The target was the response regulator UvrY from Pirellulaceae, or possibly one domain of it. Its binding site was a largely hydrophobic surface where a helix lay beside several strands, bordered by loops carrying charged side chains.

Target sequence: MRRSPHLSPPNRSSVSTVPSRDQSSDTPPSAEADLPPLDAASLWAAFSQTKGVGVSITDAQGRLLFVNDTAMVLFSKTAEIAYQGKCISDFHSPEYVAERLAMIGRVLHEGRPLSMQHIYHGKKICSTVWPIRDSQPPYDRVVVISRTDSGDGMMIPEVAEQVSTEFIDLGPLSVLTRREVEVAVLLGHGMSVPRVAQLLHRSPKTIQRHKAAISTKLGVHGQAELVAIITEMGLELDDANRKRFPCHPDS

Starting sequence of the 64-residue minibinder: SDDDEEDAAEIAALEARLAMLEEYLASVDDKIESGESNSPETKKMQLLLRIAIHVVQIFLNNAR

Structure prediction before any mutation:
């Protein structure tokens, strides 16, 4: 009796990684046969098209071969931009591109995945870069699995090395000084002004001055609004000390 | 409420999918480790299973 799985998704014609049935026998012996066969196309369909997780594929030079809607929104804020025929350099600064190409190159060279935490458009994003190696065109590629990381939900695969990016983009918070970001994050986590003053070794009056400047620069009113912003962005105190992308003419 | 019942059903479905994927991966890992199968196709399946497990774990973390 053959199990009829509902896993007959469309094949991805632009990818030559569909595994052939490498079985000389249709009937495996004994108790090991209690699992139905699984193929690569069905497995790909199971994760690449679900919402809530960004999935993208690039070649070794960053040419975009596949981008699902979630990934497009995470990295370009809209799913309406066509990615076909474009590279990561069409969407990102040279510093971003250089860092990503170095990571892609490392993943492809070493054959091991990397997980990176980065901040882009003011959102903390966790991305895991997985190598695809193929002897047929398109040869080497990476699959990138991305999601927002708003706290303790970082599920990093055991096999992946964790790294941090050198540069961050604080998005709306880019108008704040380093100290103002520290104060904004701590207040955004619900700390009182006296507690923030204690942690940063400053007077409460100094913290109040920073709070007023933050409110003016961001156009926010009251701590509840700041809490909502910082919670959505997922920022932590140490993020205030990370390098920001250099200012370029497209700003 | 109906939302709580839907959330619990979603979590249970994700947990079942995760258990199934882990069972497939264990089988593939055993074949590679024993040397019974080490073909490029088997290694591609191992890679895809690891990625799929990672994605399901992300969904579970978000659902819980």
């Amino acid at each position: 009796m053959r199990r009829s799985p509902h896993l007959s998704p469309p094949n991805r014609s632009s990818v030559s990684t569909v595994p052939s049935r490498d079985q000389s026998s249709d009937t495996p012996p004994s108790a090991e046969a209690d699992l139905p066969p699984l193929d690569a196309a069905s497995l790909w369909a199971a994760f690449s098209q679900t919402k809530g997780v960004g999935v993208s594929i690039t070649d070794a030079q960053g040419r975009l071969l596949f981008v699902n809607d979630t990934a497009m929104v995470l990295f370009s804020k809209t799913a309406e931009i066509a990615y076909q025929g474009k590279c990561i350099s069409d969407f990102h600064s040279p510093e971003y591109v250089a860092e990503r190409l170095a990571m892609i190159g490392r993943v492809l060279h070493e054959g091991r995945p990397l997980s990176m935490q980065h901040i882009y458009h003011g959102k903390k994003i966790c991305s895991t870069v997985w190598p695809i190696r193929d002897s047929q065109p398109p040869y080497d590629r990476v699959v990138v699995i991305s999601r927002t990381d708003s706290g303790d939900g970082m599920m990093i695969p055991e096999v992946a090395e964790q790294v941090s990016t050198e540069f961050i983009d604080l998005g709306p918070l880019s108008v704040l000084t380093r100290r103002e970001v520290e104060v904004a994050v701590l207040l955004g986590h619900g700390m009182s002004v006296p507690r923030v003053a204690q942690l940063l070794h400053r007077s409460p009056k100094t913290i109040q001055r920073h709070k007023a400047a933050i409110s003016t620069k961001l156009g926010v009113h009251g701590q509840a609004e700041l809490v909502a912003i910082i919670t959505e962005m997922g920022l932590e105190l140490d993020d205030a000390n990370r390098k920001r992308f250099p200012c370029h003419p497209d700003s | 409420s109906d939302d709580d019942e839907e959330d619990a059903a979603e979590i249970a479905a994700l947990e079942a999918r995760l258990a199934m994927l882990e069972e497939y991966l264990a089988s593939v890992d055993d074949k590679i480790e024993s040397g019974e199968s080490n073909s490029p196709e088997t290694k591609k399946m191992q890679l895809l299973l690891r990625i799929a497990i990672h994605v399901v774990q992300i969904f579970l973390n978000n659902a819980r």

All structures and binding outcomes here were computed predictions, and none was measured in an experiment.

The binder's second helix made most of the interface, while its first helix met the target around Leu35 and Leu38. Each round made an edit to the current lead, meaning the best design so far, and was judged against it. The starting design held that role first.

Round 1 tried His54Asp. The binder's histidine hydrogen-bonded to the target's Thr128 and lay against Trp130, Ile145 and Pro157. The variant was predicted to bind more weakly, and it could not be placed reliably on the target. Aspartate is shorter and negatively charged, so it probably made a poor substitute for a ring among hydrophobic neighbours.

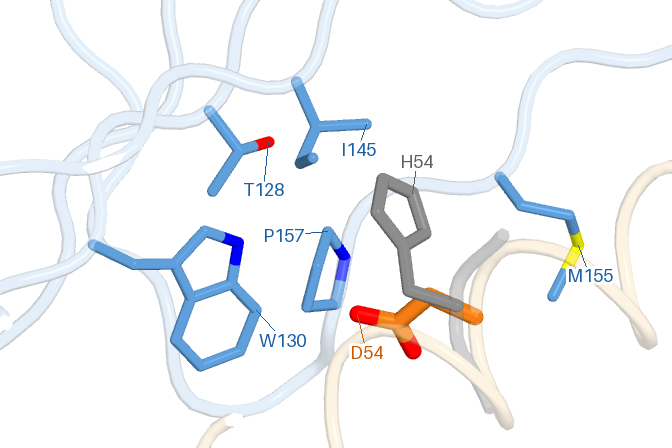
His54Asp, with the old side chain in gray, the new one in orange, and target residues including Thr128, Trp130 and Ile145 in blue. Throughout, dashed lines are the polar contacts of just the one model drawn; only those that persist from model to model count as bonds in the text.

Round 2 made the edit Arg50Lys, where the binder's arginine rested on the target's Trp130. Predicted binding was about the same, and the current lead stayed. The binder shifted, but lysine still met Trp130, suggesting that either long, flexible, positive side chain could lie along that ring.

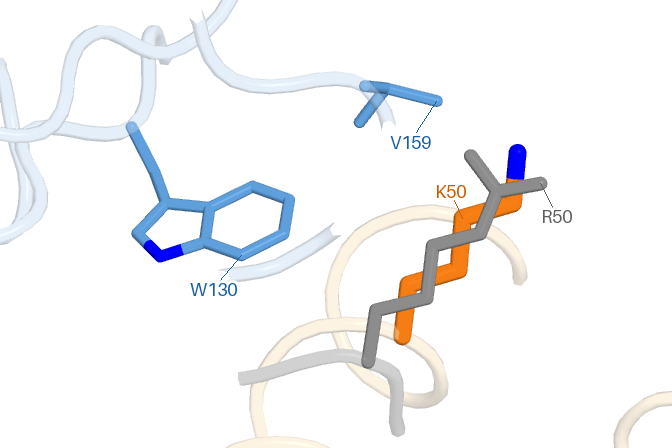
Arg50Lys beside the target's Trp130 and Val159.

In round 3, Arg50Phe replaced the same arginine on Trp130 with an aromatic ring. This was predicted to weaken binding, and no dependable bound arrangement emerged. Given the result with lysine, the position seemed to need flexibility or positive charge more than added hydrophobicity.

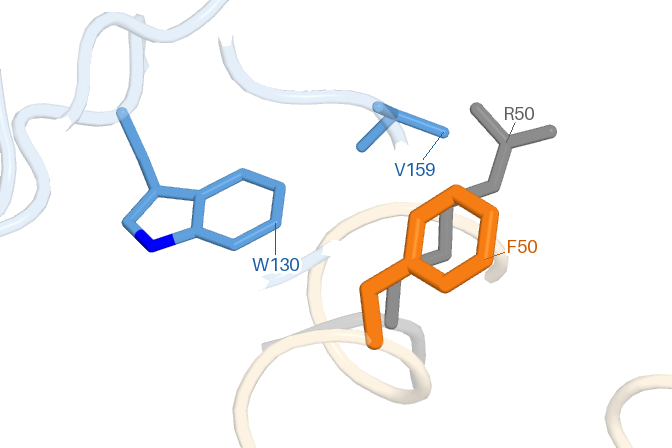
Arg50Phe with the target's Trp130 and Val159.

Round 4 tested Leu48Ser, at a binder leucine nestled against Ala40, Leu43 and Phe47 on the target's helix. Weaker binding was predicted, with the binder's placement left uncertain. A small polar serine presumably could not cover the greasy patch that leucine had occupied.

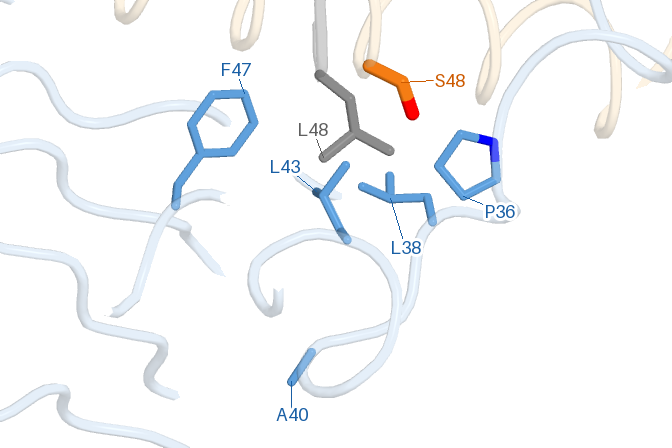
Leu48Ser facing the target's Ala40, Leu43 and Phe47.

Round 5 reversed a charge on the binder's first helix with Glu23Arg. The glutamate had leaned on the target's Leu35. This variant was predicted to bind far more tightly and became the current lead. The binder shifted, yet arginine touched the same leucine, so the contacts alone did not explain the gain. One possibility is that a positive side chain better suited a stretch of the target carrying the acidic Glu32 and Asp34.

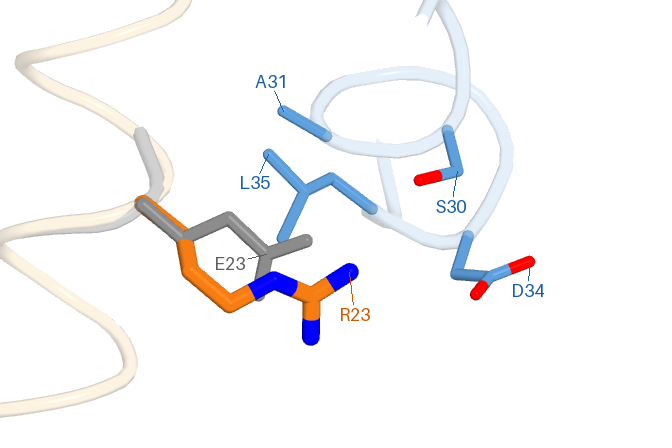
Glu23Arg near the target's Ala31, Asp34 and Leu35, with the old binder overlaid on the new pose.

With Arg23 carried forward, round 6 tried Ile51Phe. The binder's isoleucine sat among the target's Phe47, Trp130, Val143 and Ile145. The edit was predicted to weaken binding greatly, and it gave no trustworthy model of the complex. Phenylalanine is also hydrophobic, so the likely trouble was fitting its larger, rigid ring between the target's helix and strands.

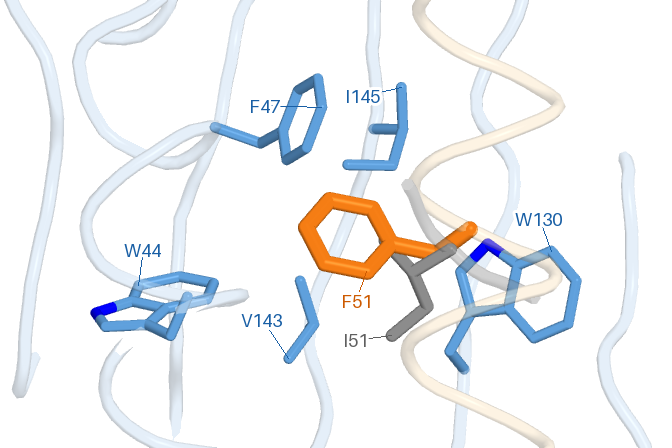
Ile51Phe among the target's Phe47, Trp130, Val143 and Ile145.

Round 7 brought Tyr24Asp. The binder's tyrosine lay against the target's Leu35 and Leu38 and hydrogen-bonded to the backbone of Pro36. The variant was predicted to bind far more weakly, and where it would sit was unclear. Aspartate probably lacked both the surface to cover the leucines and the means to donate that hydrogen bond.

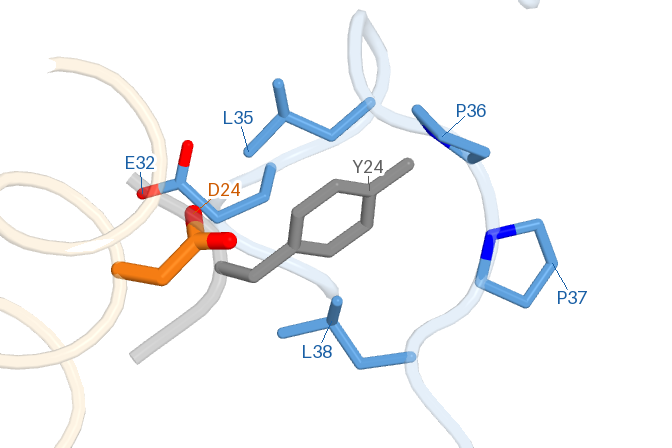
Tyr24Asp alongside the target's Leu35, Pro36 and Leu38.

In round 8, Lys44Gln changed a binder lysine that formed a salt bridge with the target's Asp134. Binding was predicted to weaken. Glutamine only grazed the target's Ala40, so it appeared to give up the charge pair with little in return.

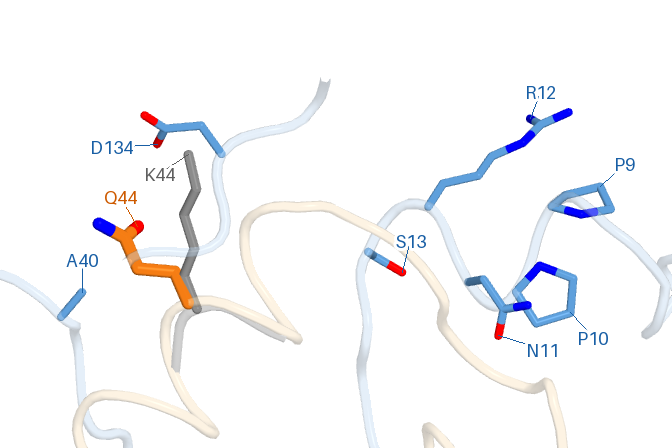
Lys44Gln with target residues including Pro10, Ala40 and Asp134.

Round 9 tested Leu49Thr, at a binder leucine in contact with the target's Leu43. The design was predicted to bind more weakly. Threonine scarcely reached Leu43, and the binder moved. Its Met45 picked up Leu43, but its Tyr24 lost the hydrogen bond to Pro36 and its Ala52 left Leu43 and Phe47. Shortening one side chain seemed to disturb the seating of both helices.

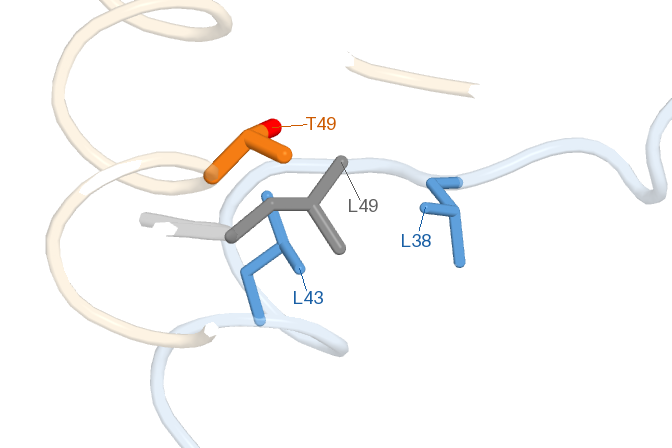
Leu49Thr next to the target's Leu38 and Leu43.

Round 10 returned to the binder lysine paired with the target's Asp134, this time with Lys44Tyr. Predicted binding was essentially unchanged, and the current lead kept its lysine. In a shifted complex, tyrosine lay against the target's Pro10 and Ala40. That packing may have made up for the missing salt bridge in a way glutamine could not.

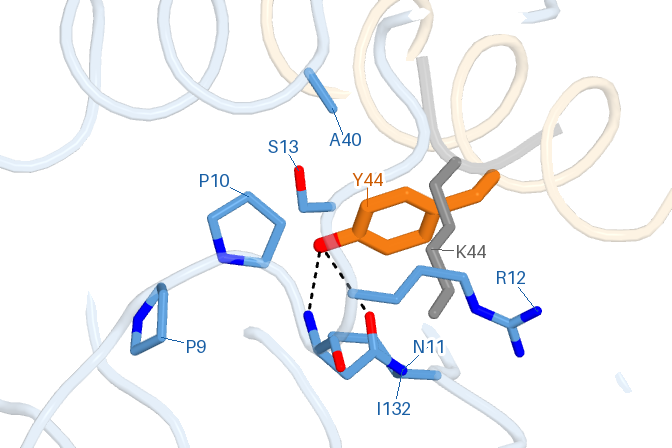
Lys44Tyr near the target's Pro10, Ala40 and Ile132.

Round 11 made the edit Leu49Trp, enlarging the binder residue that touched the target's Leu43. Much weaker binding was predicted, and the binder found no reliable position. Tryptophan was probably too bulky, where threonine had been too short or too polar.

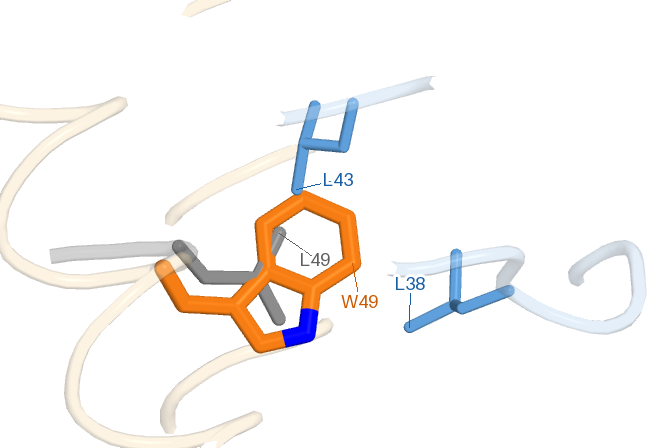
Leu49Trp beside the target's Leu38 and Leu43.

In round 12, Leu48Ala revisited the binder leucine that covered the target's Ala40, Leu43 and Phe47. It was predicted to weaken binding sharply. Alanine kept only Leu43, and as the binder shifted, its Val55 lost the target's Phe47 and its Phe59 lost Lys51 and Gly52. Since nonpolar alanine and polar serine both fared poorly, the loss of leucine's bulk was the likely common cause.

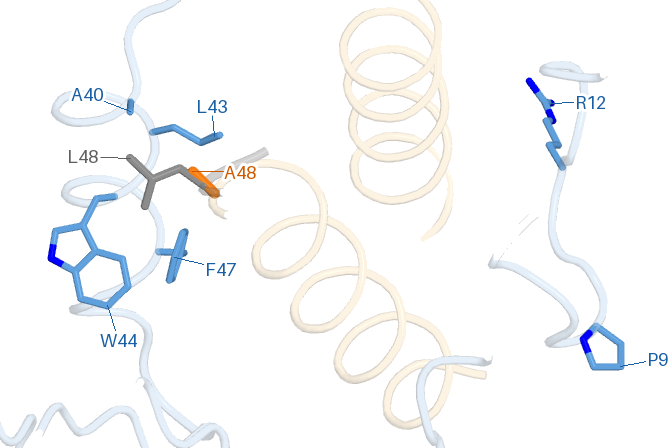
Leu48Ala with the target's Ala40, Leu43, Trp44 and Phe47.

Round 13 tried Asn61Phe near the end of the binder's second helix, where asparagine touched the target's Met155. The edit was predicted to strengthen binding, and it joined Arg23 in the current lead. Phenylalanine settled against the target's Asp152 and Gly153. Its flat ring may have offered this loop a broader packing surface, particularly at glycine, which leaves the backbone accessible.

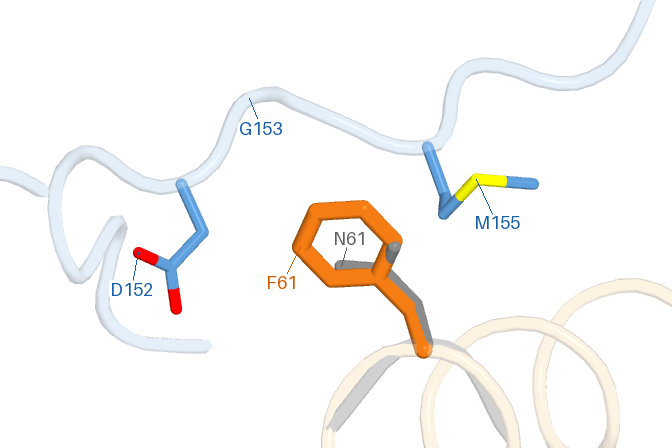
Asn61Phe by the target's Asp152, Gly153 and Met155.

Round 14 tested Val55Leu. The binder's valine met the target's Phe47, Val53 and Ile145. The variant was predicted to bind far more weakly. Leucine kept Phe47 and Val53 but lost Ile145, and the binder shifted. Its Ala52 came away from Leu43 and Phe47, and its Arg23 lost a hydrogen bond that it made to the target's Ala31 backbone in the current lead. An extra carbon and different branching were apparently enough to spoil a close fit.

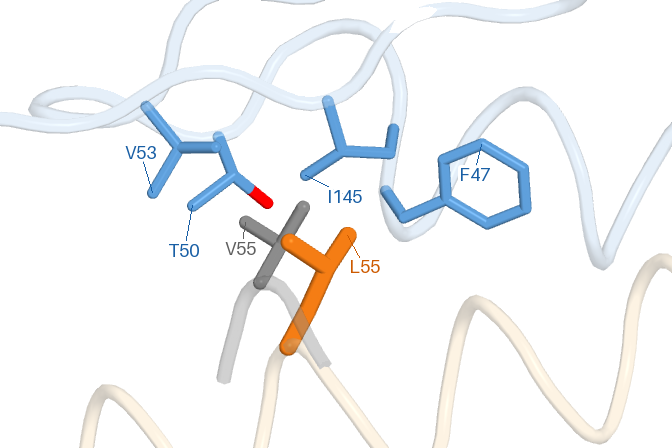
Val55Leu among the target's Phe47, Val53 and Ile145.

Round 15 introduced Leu47Trp, where the binder's leucine lay on the target's Trp130 and Ile132. This was predicted to weaken binding. Tryptophan reached the target's Pro113, Trp130, Arg133 and Val159, but the binder's Arg23 lost its hydrogen bond to Ala31, and its Ser27 lost both packing and a hydrogen bond with the target's Glu32. Accommodating the large ring may have cost more along the first helix than it gained locally.

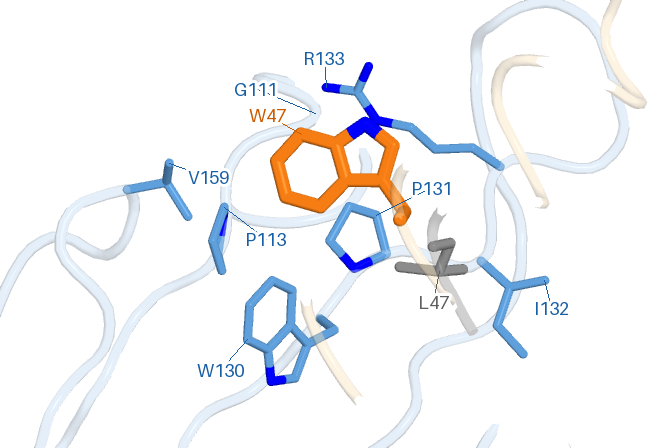
Leu47Trp with the target's Pro113, Trp130, Ile132, Arg133 and Val159.

In round 16, Leu47Asp put a negative charge in place of that same leucine on Trp130 and Ile132. The variant was predicted to bind more tightly and became the current lead. Aspartate touched the target's Ile132 and Arg133, forming a salt bridge with the arginine and a hydrogen bond to its backbone. The binder's Lys43 also came against Arg133, its Gln46 hydrogen-bonded to that residue, and its Pro40 met Asp134. At this rim of the hydrophobic patch, pairing with a charged loop was probably worth more than nonpolar bulk.

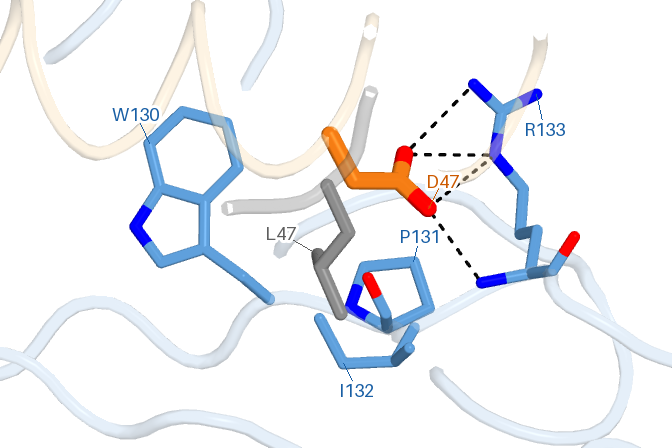
Leu47Asp beside the target's Trp130, Ile132 and Arg133.

The best design overall was Glu23Arg + Leu47Asp + Asn61Phe. It was predicted to bind far more tightly than the starting design, and its interface was modelled with confidence.

Final sequence: SDDDEEDAAEIAALEARLAMLERYLASVDDKIESGESNSPETKKMQDLLRIAIHVVQIFLFNAR

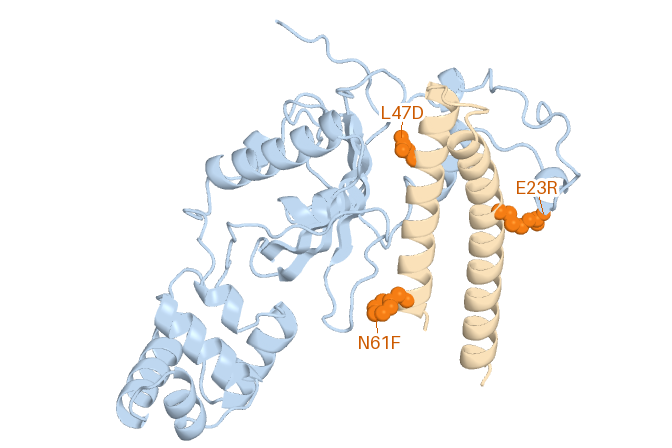
The whole final complex, with the target in pale blue, the binder in pale orange, and the side chains changed by Glu23Arg + Leu47Asp + Asn61Phe as orange spheres.

Against this target, the predictions favored a hydrophobic core of closely matched size. The binder's Leu48 and Leu49 covered the target's helix around Leu43, while its Ile51 and Val55 fitted between Phe47 and the strands. Smaller residues at 48 and 49 and larger ones at 49, 51 and 55 were the edits to avoid. The rings of the binder's Tyr24 and His54 were also worth keeping, as aspartate suited neither position.

Around that core, the predictions favored side chains matched to their surroundings: arginine at binder position 23 near an acidic stretch, aspartate rather than bulky tryptophan at 47 facing the target's Arg133, and phenylalanine at 61 against the loop bearing Asp152 and Met155. Binder position 50 accepted arginine or lysine on the target's Trp130, but not phenylalanine. Position 44 did about as well with lysine's salt bridge as with tyrosine's packing, and worse with glutamine, which offered little of either.